A lysine stood out from an otherwise largely hydrophobic stretch of helix on our target, a response regulator from Rickettsiella. That helical face was the site for a minibinder of 93 residues. Every structure and outcome I describe was predicted by a model, and none was checked by experiment.

Here was the target: MTSIKLLVVEDTAIARKIIQVTLAPLGYSIDMTVDGKEAIKLFTENSYDFVFMDLGLPDMNGIEVTKKLRKLEKERGSSIIPIVALTAHHTEEDKDRGLAVGMQEFILKPLSKEVAQATINKYVNKE

And here was the starting binder: NKKKKKKLKQDIKIFKIMLELIKDSREYLKKLKKDGDKEEYKKLISQVYNVFELFFEDFSEESLEILQKEHPDEYQEILEGYEEFKRLYKENQ

The lysine was target K17. From the binder's first helix, I17, E20 and L21 surrounded it, and D24 made a salt bridge with it. From the second helix, Q47, V51, L54 and D58 followed a ridge formed by target I18, V21, T22 and P25. Each round mutated the best design so far, which I call the template.

Round one made L54A, which was computed to be strongly unfavorable. The leucine, on the binder's second helix, had rested against target T22, and with alanine there the binder could no longer be placed with confidence. A lone methyl group probably could not span the distance that leucine had covered. The leucine stayed.

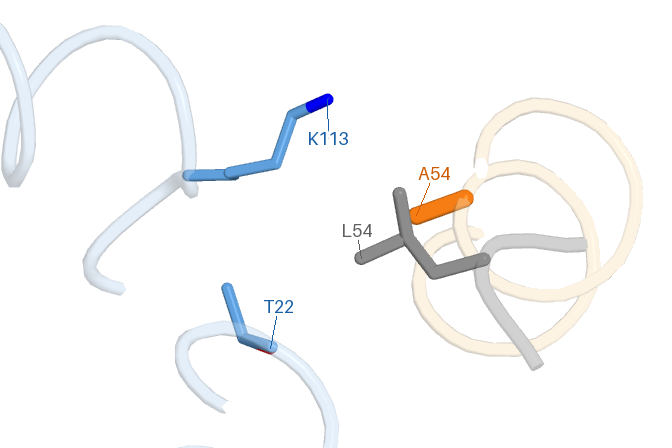
L54A is shown beside target T22 and K113, with the old side chain in gray, the new one in orange and the target's residues in blue. In every panel, a dashed line is a polar contact in that particular model; only those that persist from model to model count as bonds in the text.

In round two, I14V on the first helix was computed to be about neutral. The isoleucine had touched target V21 and A24, while the shorter valine reached only V21. Binder Q10 also lost its hydrogen bond to the backbone of target A24, but binder I17 picked up target V21. The losses and the gain may have cancelled, and the template was unchanged.

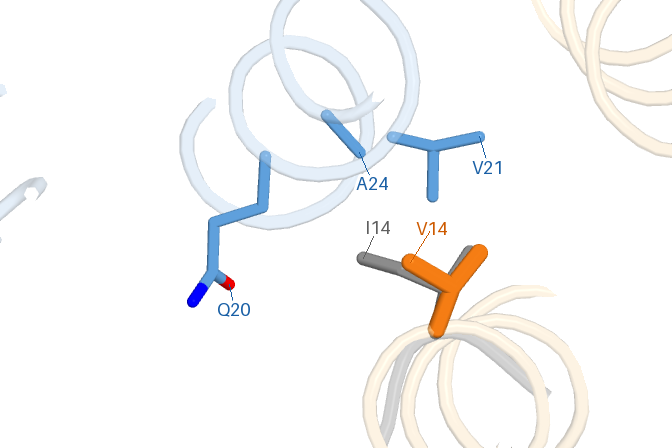
I14V is shown with target Q20, V21 and A24.

Round three, L44F, gave a far poorer predicted binder. This second-helix leucine had only grazed target I14 and I18, yet its replacement left no reliable model of the complex. I suspect the rigid aromatic ring did not fit, either against the target or within the binder. A light contact need not mean spare room.

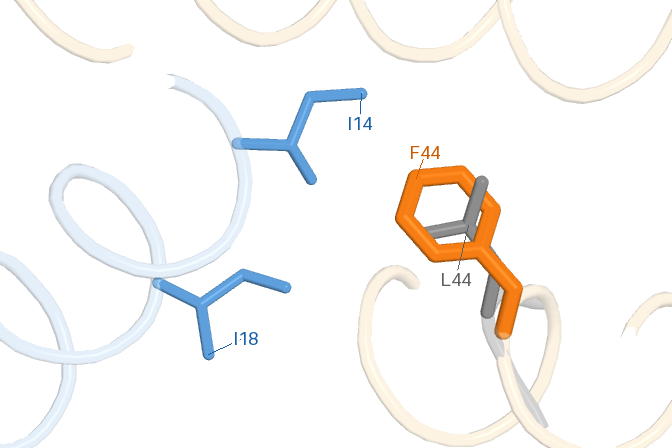
L44F is laid onto the template's pose, near target I14 and I18.

Round four combined I17E+Y28L+Q47F+V51Y, and the calculation strongly disfavored it. In the template, binder I17 had lain against target K17 and Q20, binder Y28 against target I14, Q47 against target I18 and P110, and V51 against target I18 and V21. The variant found no convincing placement. A charge in a packing position or crowding by the new rings might have been responsible, but no single mutation could be blamed.

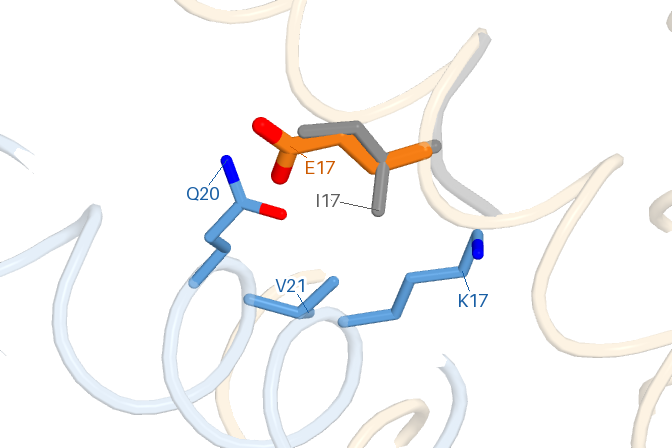
I17E is laid onto the template's pose, with target K17, Q20 and V21.

Round five, D58H, was favored by the calculation. On the second helix, the aspartate had touched target P25 and formed a salt bridge with target K113. Histidine kept the proline contact without the bridge, and binder Q10 lost its backbone hydrogen bond to target A24. The contacts alone did not explain the gain, though a mostly neutral ring plausibly suited the nonpolar proline better than a carboxylate, which is costly to strip of water. This design became the template.

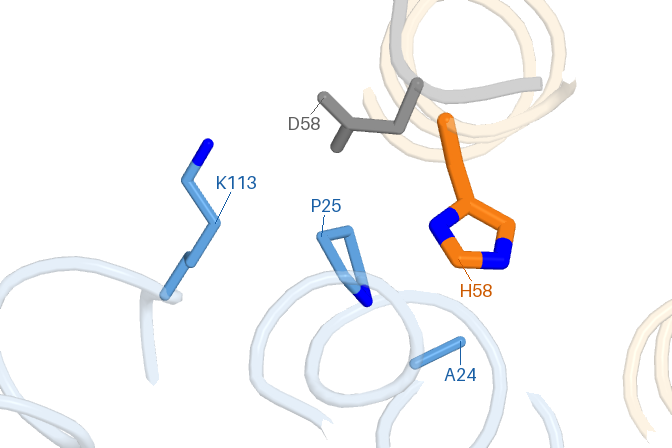
D58H is shown with target A24, P25 and K113.

With Q10K+I14V+E20K+H58R, round six produced a much poorer predicted binder. Binder Q10 had no lasting contact by then, but I14 had met target V21 and A24, E20 target K17, and H58 target P25. No trustworthy complex emerged afterward. Since I14V alone had been tolerated earlier, suspicion fell on the added positive charges, especially the lysine placed next to the target's own.

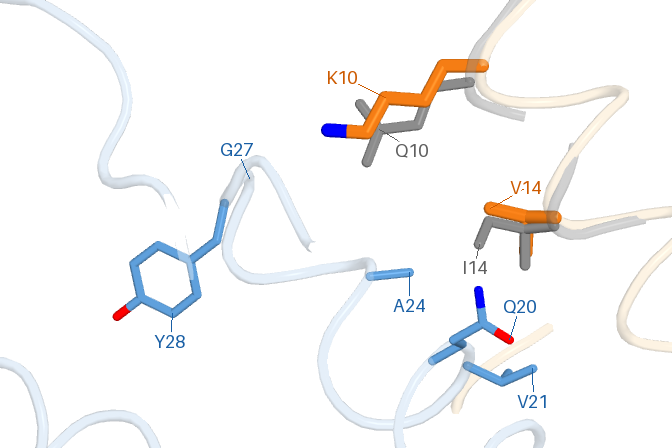
I14V and Q10K are laid onto the template's pose, with target Q20, V21, A24, G27 and Y28.

Round seven, I17M+M18I+E20N+H58N, was computed to be highly unfavorable. Binder I17 and E20 had flanked target K17, M18 had covered target V21, and H58 had leaned on target P25; now the binder's position was uncertain. Methionine and isoleucine are both hydrophobic, but one is long and flexible and the other branches near the backbone. Their shapes may have mattered, as may the loss of the acid or the ring.

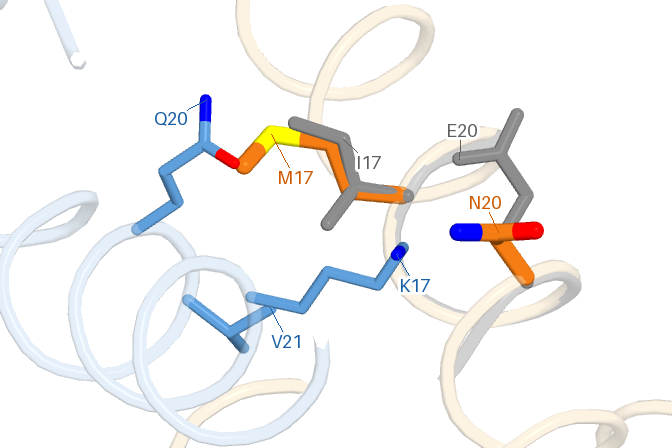
I17M and E20N are laid onto the template's pose, beside target K17, Q20 and V21.

Round eight changed one residue, E20R, and the calculation heavily disfavored it. The first-helix glutamate had lain alongside target K17, and with arginine no dependable binding arrangement remained. Repulsion between neighboring positive charges was the natural inference, and it would also fit the set that had contained E20K.

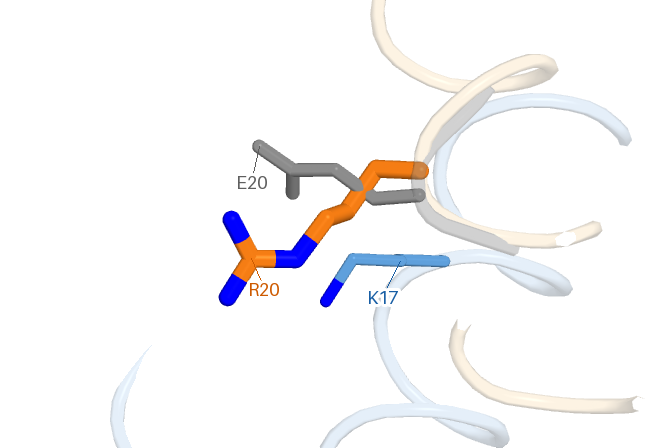
E20R is shown next to target K17.

In round nine, I14V+E20I+V51I+L54G made a far poorer predicted binder. The original residues had reached target K17, I18, V21, T22 and A24, and the variant could not be docked convincingly. Glycine removed the side chain at binder position 54, where alanine had already fared badly, and it also tends to weaken helices. That made it a likely contributor, although the acid beside target K17 vanished at the same time.

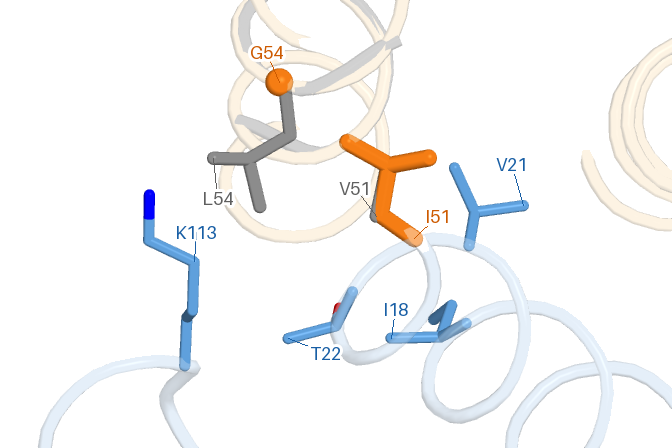
V51I and L54G are laid onto the template's pose, with target I18, V21, T22 and K113.

Round ten, D24E, was neither favored nor disfavored by the calculation. The first-helix aspartate had touched target I14 and formed a salt bridge with target K17. Glutamate did both, and, being one methylene longer, also lay against the lysine. The charge apparently mattered more than the length, and the template kept its aspartate.

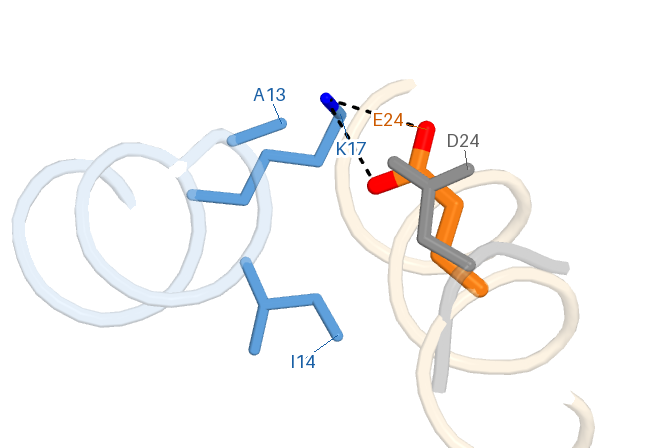
D24E is shown with target A13, I14 and K17.

Round eleven brought I14T+D24E+Y28E+L54I, and this set was computed to be favorable. Binder T14 held on to target V21 but let go of A24. E24 behaved as in the previous round, and E28 took over the tyrosine's contact with target I14. On the second helix, I54 reached target P25 as well as T22. Among unchanged binder residues, I17 gained target V21, and E20 now formed its own salt bridge with target K17.

The benefit may have come from more acidic surroundings for the lysine, from wider coverage of the proline, or from both. D24E alone had been neutral and the others were not tried singly, so the credit belonged to the set. All four mutations entered the template.

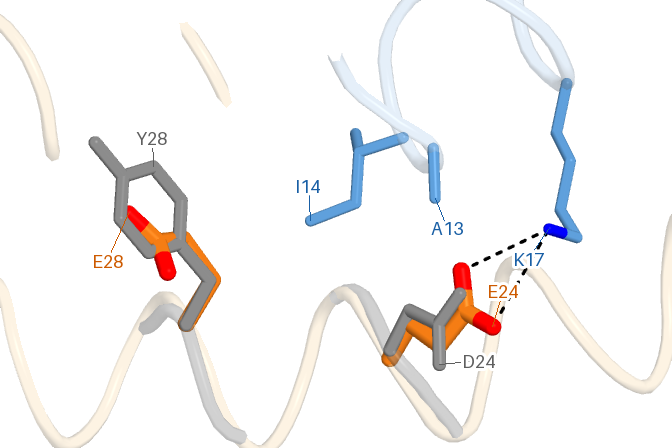
D24E and Y28E are shown with target A13, I14 and K17.

Round twelve, L67I, gave an essentially equivalent predicted binder. This position lay on the binder's third helix, where neither side chain engaged the target consistently. Exchanging similar hydrophobic residues away from the interface seemed to matter little, and the leucine was retained.

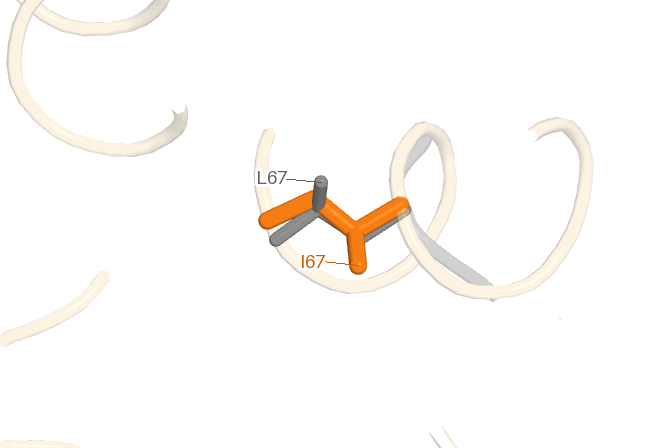
L67I is shown with no target residue near enough to be drawn.

Round thirteen, S25R+E28Q+L44M+Q47M, was strongly disfavored by the calculation. Binder S25 and L44 had brushed target I14, with L44 also near I18; E28 had sat against target I14, and Q47 against target I18 and P110. The binder moved to a different pose, in which none of the new residues kept a stable contact. A bulky, charged arginine by the target's isoleucines could have forced the move, but so could the accompanying mutations.

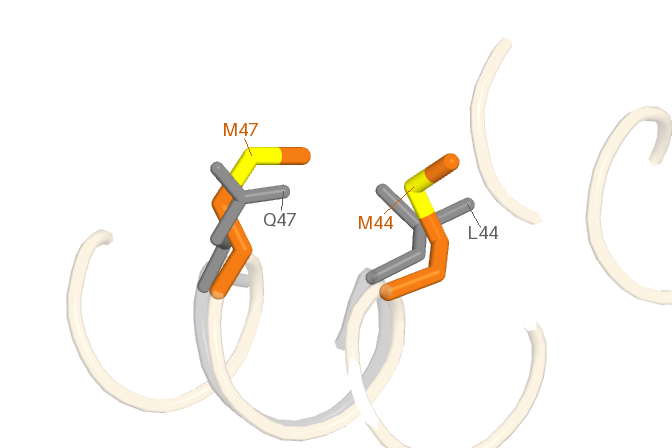
Q47M and L44M are shown with the old binder laid onto the new pose and no target residue near enough to be drawn.

In round fourteen, E24R was computed to be very unfavorable. Arginine still touched target I14 and K17 and even added A13, while binder T14 gained target A24. But the salt bridge was gone, and a positive charge now sat close to the target's lysine. As aspartate and glutamate had served about equally here, the charge reversal was the likely cause, and the extra packing did not make up for it.

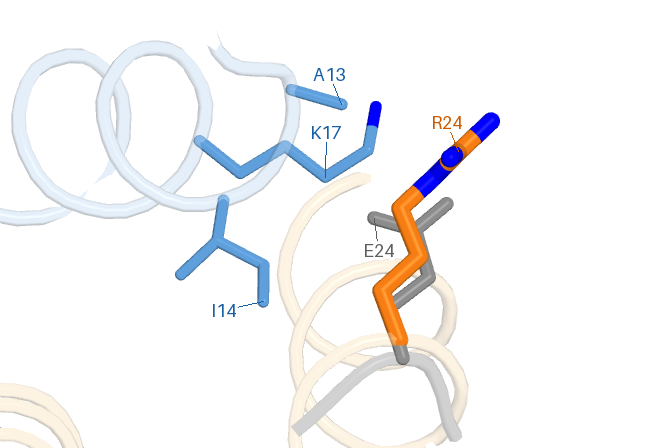
E24R is shown with target A13, I14 and K17.

Round fifteen, E39K, was computed to make little difference. Neither the glutamate nor the lysine at this second-helix position had a persistent partner on the target. Reversing a charge was tolerated here, presumably because it lay outside the interface. The mutation was not kept.

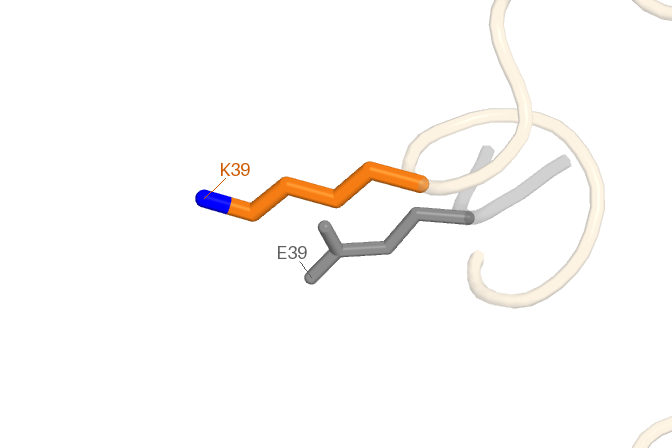
E39K is shown with no target residue close enough to appear.

Round sixteen made Q10K, and the calculation showed no real preference. The first-helix glutamine had held no regular contact, and the lysine only skimmed the target's Y28. This suggested that Q10K had not been the main trouble in round six, although the template had changed since. The glutamine stayed.

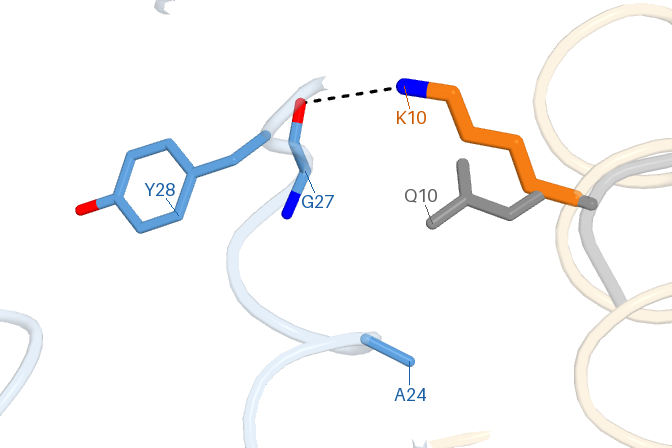
Q10K is shown with target A24, G27 and Y28.

Round seventeen, T14I+K16F+V51A+H58N, yielded a comparable predicted binder. Binder I14 recovered target A24, while F16, like the lysine before it, stayed off the target. A51 kept target V21 but lost I18, N58 still touched target P25, and binder I17 lost target V21. Gains may have offset losses, or each effect may have been small. The template stood.

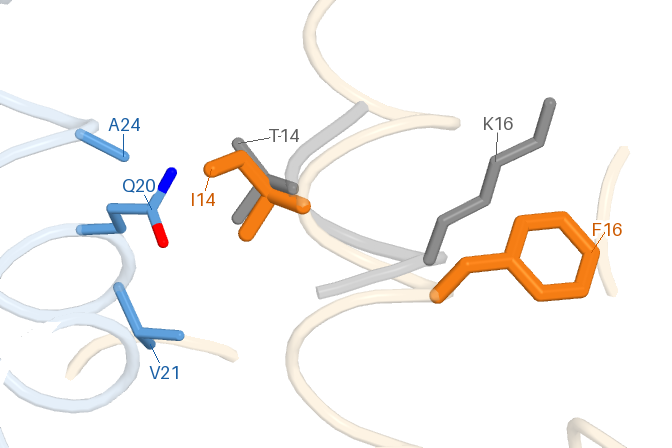
T14I and K16F are shown with target Q20, V21 and A24.

The best design overall was therefore the one from round eleven. It carried I14T+D24E+Y28E+L54I+D58H, had a confidently modelled interface, and was a better predicted binder than the start.

Here was its sequence: NKKKKKKLKQDIKTFKIMLELIKESREELKKLKKDGDKEEYKKLISQVYNVFEIFFEHFSEESLEILQKEHPDEYQEILEGYEEFKRLYKENQ

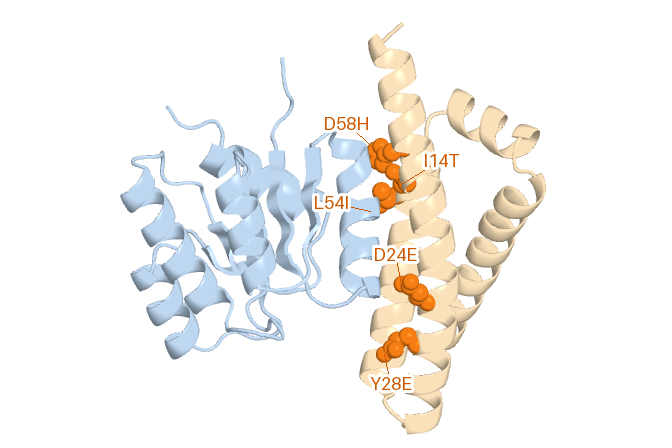
The whole final complex is shown with the target in pale blue, the binder in pale orange and the side chains that differ from the start as orange spheres.

So what did this target want? The predictions favored acids around target K17: glutamate at binder position 20, and aspartate or glutamate at 24. Beside them, the binder's nonpolar I17, M18, L21 and V51 covered target I14, I18 and V21, with E28 and Q47 at the edge, although none of these was varied alone. At the other end, the predictions favored leucine or isoleucine at binder position 54 against target T22, and histidine over aspartate at 58 against target P25. Binder position 14 accepted isoleucine, valine or threonine. What the predictions argued against was a positive charge at binder position 20 or 24, a tiny side chain at 54, and a phenylalanine ring at 44.